User: The target is a SnoaL-like domain-containing protein: MKSVEQRIQTLEDRQALQELTSSYLIALDDAADLEQLLNHFTDDAVFDMTALDYPTFEGMAALRELFTGAFASMNHSAHYATNFKIDSLEQDRASARTHAMGMGVPVEGESVLFYVQYHLQFQRINGNWKIKSLRGQPLMPIS
The starting nanobody is: EVQLVESGGGLVQAGGSLRLSCVASGITIKGKTMAWYRQPPGNERDWVATITRLETSYADSVKGRFTVSRDNAKNTLYLQMNSLEPEDTATYYCWDMVRVIWGQGTLVTVSS

A model of the two together, with the target as the first chain:
Amino acid sequence: MKSVEQRIQTLEDRQALQELTSSYLIALDDAADLEQLLNHFTDDAVFDMTALDYPTFEGMAALRELFTGAFASMNHSAHYATNFKIDSLEQDRASARTHAMGMGVPVEGESVLFYVQYHLQFQRINGNWKIKSLRGQPLMPIS
Amino acid sequence: EVQLVESGGGLVQAGGSLRLSCVASGITIKGKTMAWYRQPPGNERDWVATITRLETSYADSVKGRFTVSRDNAKNTLYLQMNSLEPEDTATYYCWDMVRVIWGQGTLVTVSS
Repeated sequence: MKSVEQRIQTLEDRQALQELTSSYLIALDDAADLEQLLNHFTDDAVFDMTALDYPTFEGMAALRELFTGAFASMNHSAHYATNFKIDSLEQDRASARTHAMGMGVPVEGESVLFYVQYHLQFQRINGNWKIKSLRGQPLMPIS
Repeated sequence: EVQLVESGGGLVQAGGSLRLSCVASGITIKGKTMAWYRQPPGNERDWVATITRLETSYADSVKGRFTVSRDNAKNTLYLQMNSLEPEDTATYYCWDMVRVIWGQGTLVTVSS
């Protein structure tokens, strides 16, 4: 039987992982504070949207480039994540899946809409959960 | 149809210069985040430079030697490459972040 302390830690970790993921998406949509957004990730994090024909972005310098570009590209953005499911949870590592509906009004051109499944890996760094990897997989074609 | 078409590649001696062009059709590039990537022979694509509506940025390996710019009237993205080195040998691609569109690439070979 797990101790009461172990059970509480597990519940806190599960909530923290969901809140971290939601906080990241809110920071992305707010597009107001690049450093605050980047602080959701480990220094060596991988952002992998290659299934959506993006290049891979690996490490803090690459993530900074990605999100600087993303903030500059949109006048309005919204990401809605649902069906958050923790697939594994260890003391300092975890993984999860969630479905995301993303939409945006770019500074130029037509609005965009996409439906993806995010696969997340998390790592505890100095007592705090961070995103170690984020991989996207399209749920359906977007015409 | 939306297309990005790169040109301006070729063979150049080390220390030389080239200007690459990426002509867009079916979209307007004004204000968009656009980037240059390169793929050295037998390797994966590496980031080179990005231009946003606000600023430009560069990979450390090309900083000070390469300049990204655009001409909105010609709907064309440029990469000015100076002080070329053999390590710059690659196929160069332009990329539109929002539409996730890649060009077909233009080969740059730098001989020593």
Where do they meet?

Reply: With each chain numbered sequentially, binder CDR3 and framework residues cover the target's D53–P55 loop. CDR2 and binder T33 meet the target's E65–S73 helix, while binder K32 and V98 reach the region around target P106 and E108. All structures and outcomes here are computed predictions, so real binding may differ.

User: What happens with S57R and M97Q?

Reply: This mutant scores below the parent, meaning the best design so far. Binder S57 grazes target E65, while M97 rests against target G69 and hydrogen-bonds through its backbone to Y54. The mutant cannot be placed reliably, so its contacts are unknown.

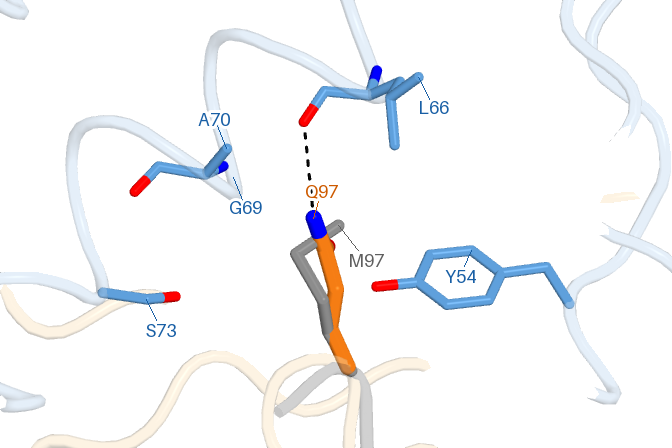
M97Q beside target Y54, L66 and G69, with the old side chain gray, the new orange and target residues blue. Throughout, dashed lines are the polar contacts of just the one model drawn; the text goes by what most predictions agree on, which may be fewer bonds.

User: And T33E with T50R?

Reply: The pair is predicted to be very damaging. Binder T33 hydrogen-bonds to target S73 and the G69 backbone, and T50 to target E65. No dependable pose emerges; long, charged side chains may not fit where threonines sit close against the helix.

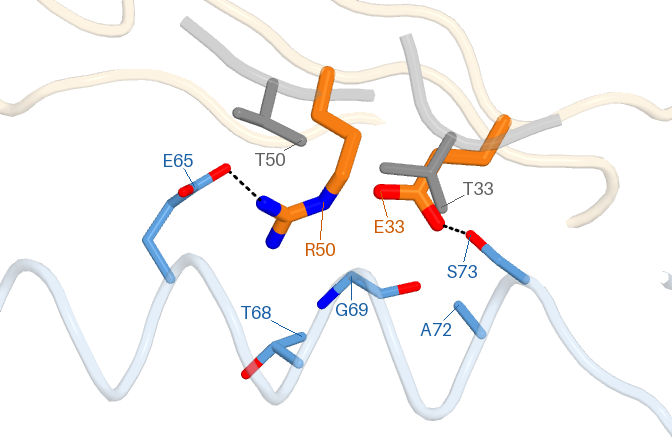
T33E and T50R beside target E65, G69 and S73.

User: What about T28Y with M97Q?

Reply: It underperforms badly in silico. Binder T28 only brushes target E108, and tyrosine adds bulk there, while glutamine puts a polar group near target G69. The mutant's placement is uncertain, and neither change can be blamed alone.

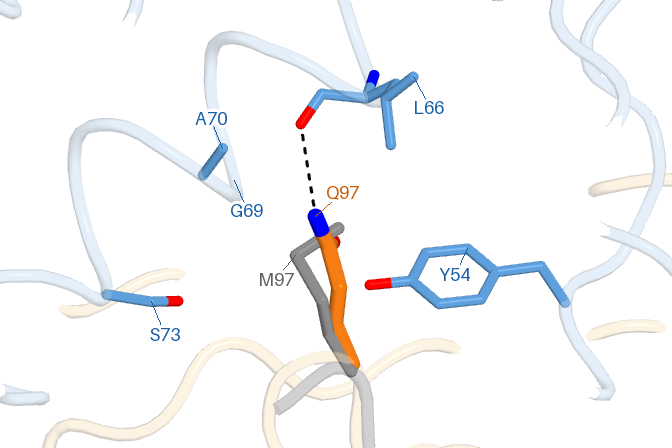
M97Q with target Y54, G69 and A70.

User: T28R and T52N?

Reply: Together they are predicted to impair binding. Arginine could in principle pair with target E108, and asparagine replaces a threonine lying against target A72, but there is no trustworthy pose to explain the loss.

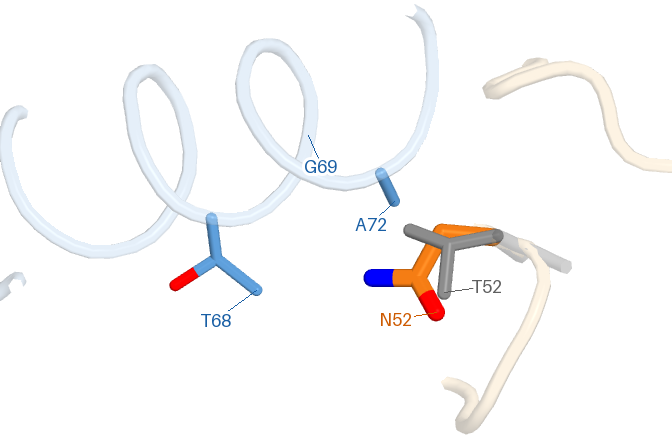
T52N near target T68, G69 and A72.

User: How do E55L and S57I fare?

Reply: They score far below the parent. Binder E55 and S57 skim target T68 and E65, respectively. The new contacts are unresolved, though this polar edge plausibly suits hydrophobic side chains poorly.

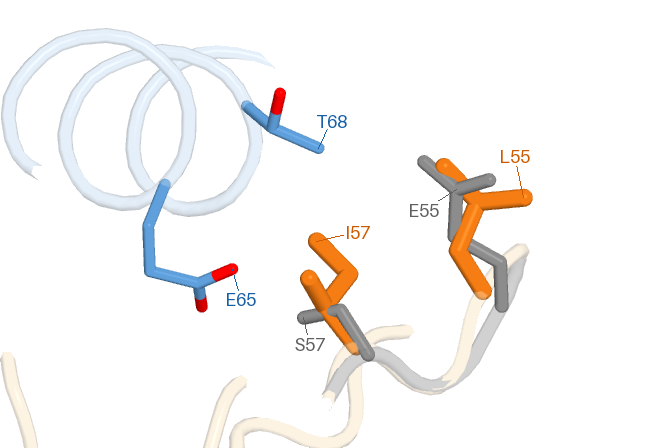
E55L and S57I, laid onto the parent's pose, near target E65 and T68.

User: What if T28R comes with T33P?

Reply: That underperforms in silico. Arginine again adds charge near target E108, while proline removes the hydroxyl facing target G69 and S73 and constrains the backbone. Lost hydrogen bonding may matter, but the mutant has no settled pose.

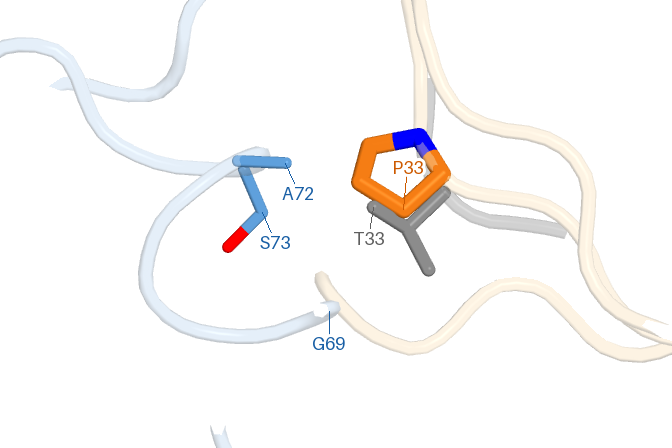
T33P facing target G69, A72 and S73.

User: G31D and V100I?

Reply: These are predicted to be advantageous, and both enter the parent. Binder I100 keeps valine's contacts with target D53 and Y54 and also reaches L52. Binder G31 lightly touches target V107, whereas D31 sits near the like charge of target E108. The extra hydrophobic contact may outweigh that repulsion, though neither change is tested alone.

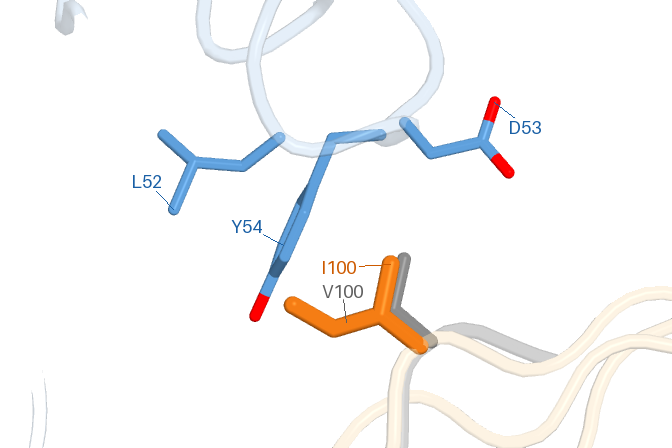
V100I against target L52, D53 and Y54.

User: What do T33N and V98H do?

Reply: They are predicted to impair binding severely. Asparagine alters the hydrogen-bonding geometry toward the target helix, and histidine brings a polar ring where binder V98 nestles against target M74 and P106. Either could spoil the fit, but the new arrangement is unclear.

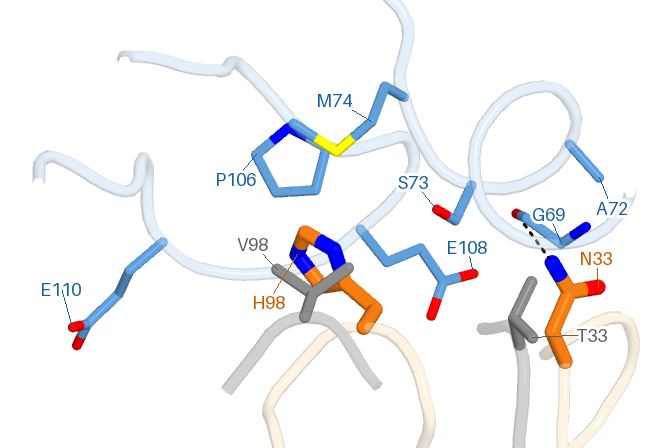
T33N and V98H with target G69, S73, M74 and P106.

User: And K32N with V98Y?

Reply: This mutant scores far below the parent. Binder K32 lies along target E108 and hydrogen-bonds to its backbone. Asparagine may fall short of that bond, and tyrosine may crowd target M74 and P106, although no reliable pose confirms either idea.

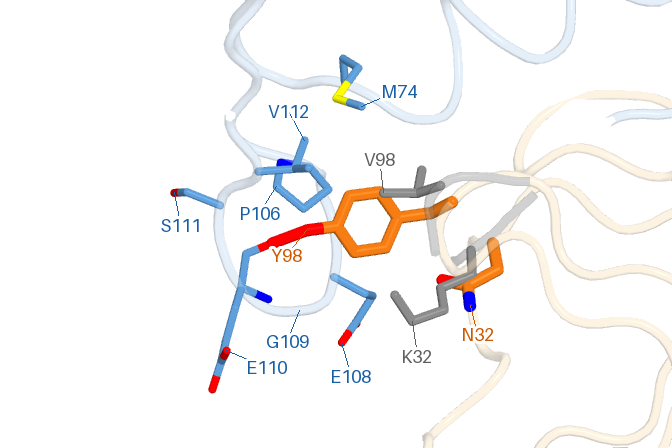
K32N and V98Y with target M74, P106 and E108.

User: R99L and I100L?

Reply: The combination is predicted to be damaging. Binder R99, at the fringe of target G109 and E110, loses its charge near an acidic loop. Leucine at binder position 100 shifts the branching beside target L52–Y54. With the placement unresolved, the cause stays open.

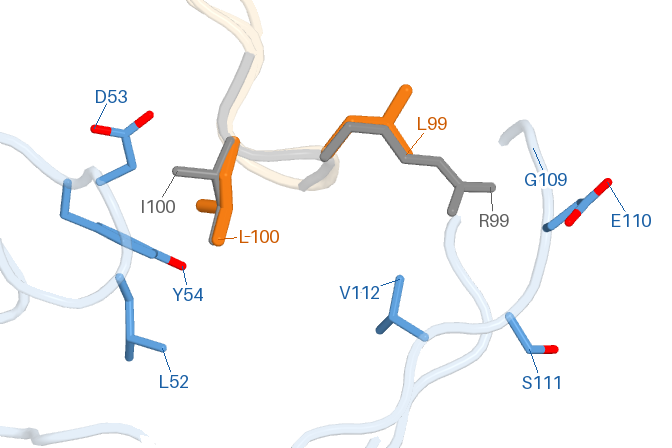
R99L and I100L near target L52, Y54 and E110.

User: What about K32I with T52N?

Reply: It outperforms the parent in silico, so both changes are kept. Binder I32 gives up lysine's hydrogen bond but still touches target E108, and N52 stays against target A72. Binder I27 and T28 now also meet E108, and M97 reaches target L66, suggesting a snugger overall fit. T52N loses alongside T28R, so the surrounding sequence appears to matter.

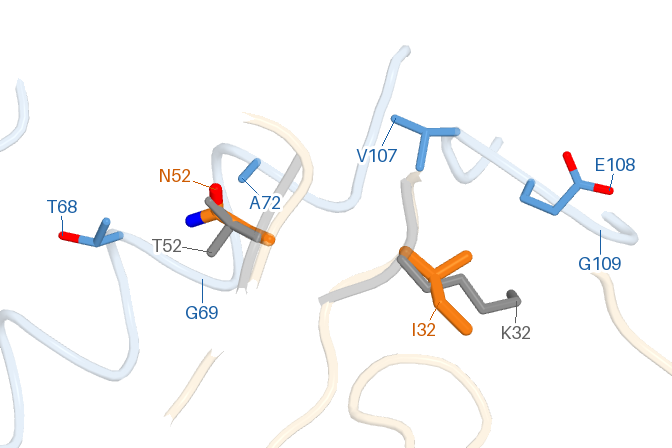
K32I and T52N beside target A72 and E108.

User: N52E and R99K?

Reply: This mutant underperforms by a wide margin. In the parent, N52 touches target A72, and R99 now hydrogen-bonds to the target's E108 backbone. Glutamate might be repelled by target E65, and lysine might miss that bond, but the pose is too uncertain to tell.

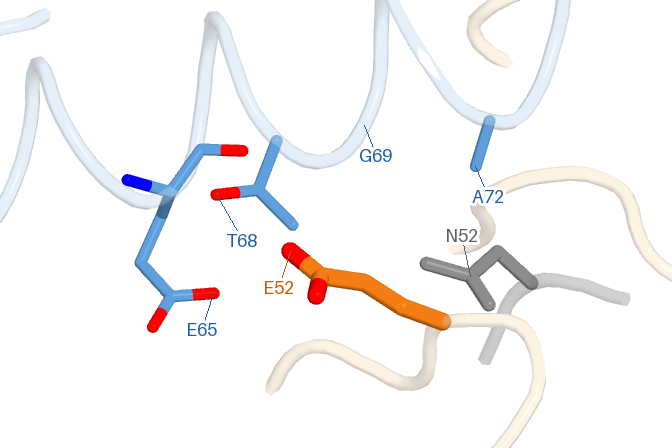
N52E near target E65, T68 and A72.

User: How about T33Q with I100F?

Reply: These are predicted to be strongly damaging. Binder Q33 still bonds to target G69, but now bonds to S73 through its backbone rather than its side chain. F100 keeps target Y54 and trades D53 for I142. Binder W95 and W102 gain contacts with target D53, while I27 leaves target E108 and W47 leaves target E65. The larger side chains may shift how the nanobody sits.

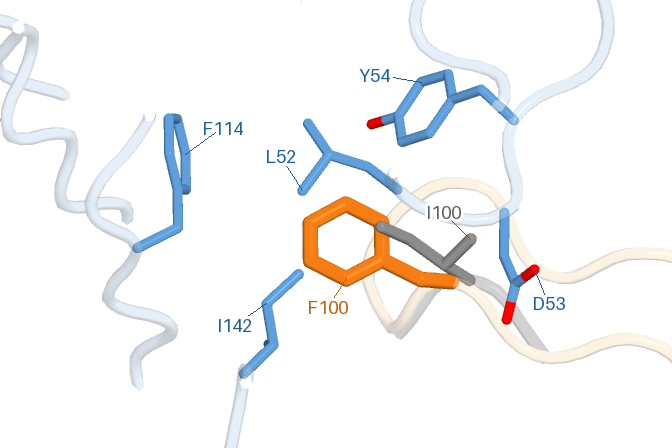
I100F among target D53, Y54 and I142.

User: D31N and T33A?

Reply: The pair scores far below the parent. Binder N31 remains peripheral near target V107. A33 touches target G69 and bonds to S73 through its backbone, but lacks threonine's hydroxyl bonds. Binder I27 and T28 lose target E108, and M97 loses its bond to target Y54, although W95 gains target F57. The missing hydroxyl is a plausible cause.

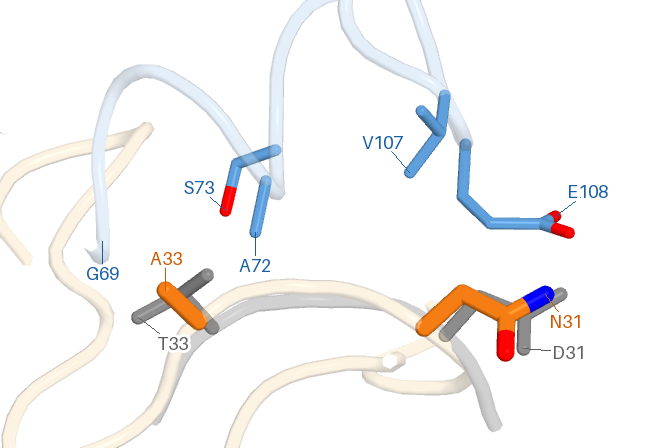
D31N and T33A with target G69, S73 and V107.

User: What about S57I with V98I?

Reply: They are predicted to impair binding. Binder S57 hydrogen-bonds to target E65 in this parent, whereas I57 merely grazes target T68. I98 retains target M74 and P106 and adds S73, while binder T50 and W95 gain contact with target E65 and F57, respectively. The added packing may not repay the lost bond.

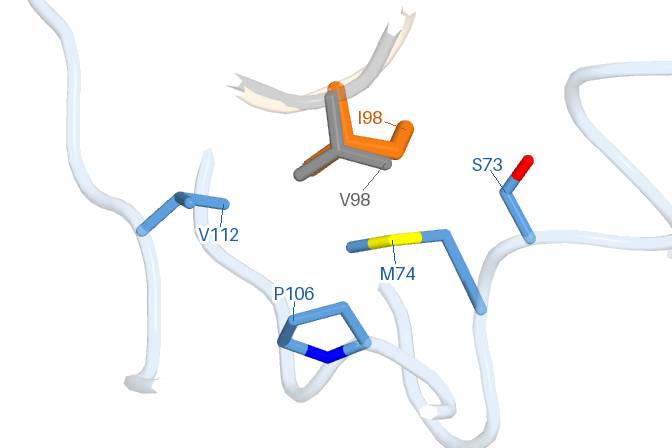
V98I beside target S73, M74 and P106.

User: And T28Q with M97Q?

Reply: This mutant is predicted to improve binding and becomes the parent. Binder Q28 keeps the contact with target E108. Q97 stays against target G69 and hydrogen-bonds to the L66 backbone, giving up the bond to Y54 and the packing against L66 and A70. Binder T33 adds a backbone bond to target S73 and W95 reaches target F57, while I27 loses target E108 and V98 loses target M74. Glutamine's amide may suit the helix backbone here, but M97Q also appears in two losing mutants, so any benefit probably depends on context.

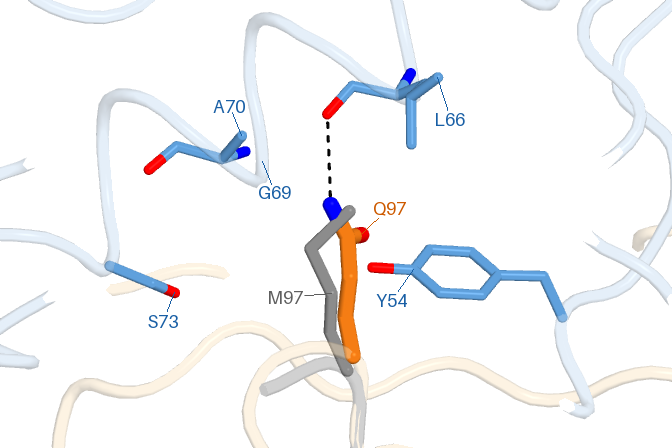
M97Q with target Y54, L66 and G69.

User: Which design is best overall?

Reply: The one carrying T28Q, G31D, K32I, T52N, M97Q and V100I, which scores far above the start: EVQLVESGGGLVQAGGSLRLSCVASGIQIKDITMAWYRQPPGNERDWVATINRLETSYADSVKGRFTVSRDNAKNTLYLQMNSLEPEDTATYYCWDQVRIIWGQGTLVTVSS

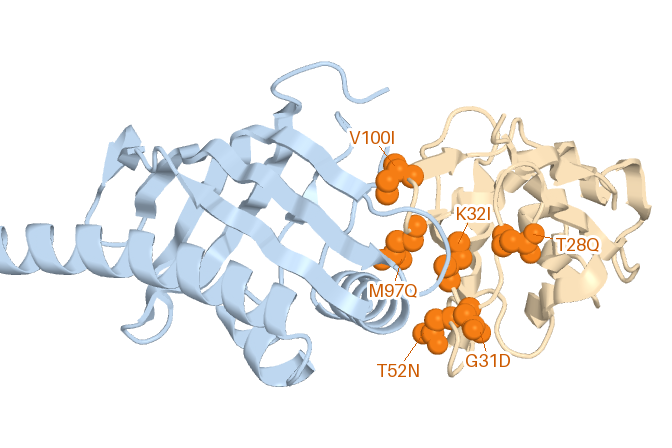
The final complex, with the target pale blue, the binder pale orange and changed side chains as orange spheres.

User: What does this target want from a binder?

Reply: The predictions favor hydrophobic cover for the target's D53–F57 loop, from binder Y37, W95, W102 and an isoleucine at 100. Along the target helix they favor hydrogen bonds from binder T33, R53, S57 and, in this background, Q97, with W47 and N52 adding contact. Target E108 is flanked by binder Q28 and I32, with R99 bonding to its backbone, and compact binder V98 fits against target P106.

They disfavor replacing binder T33 or R99, enlarging V98, making position 57 hydrophobic or position 52 acidic, and putting leucine or phenylalanine at 100. Because the changes come in pairs, each preference for a single position remains an inference.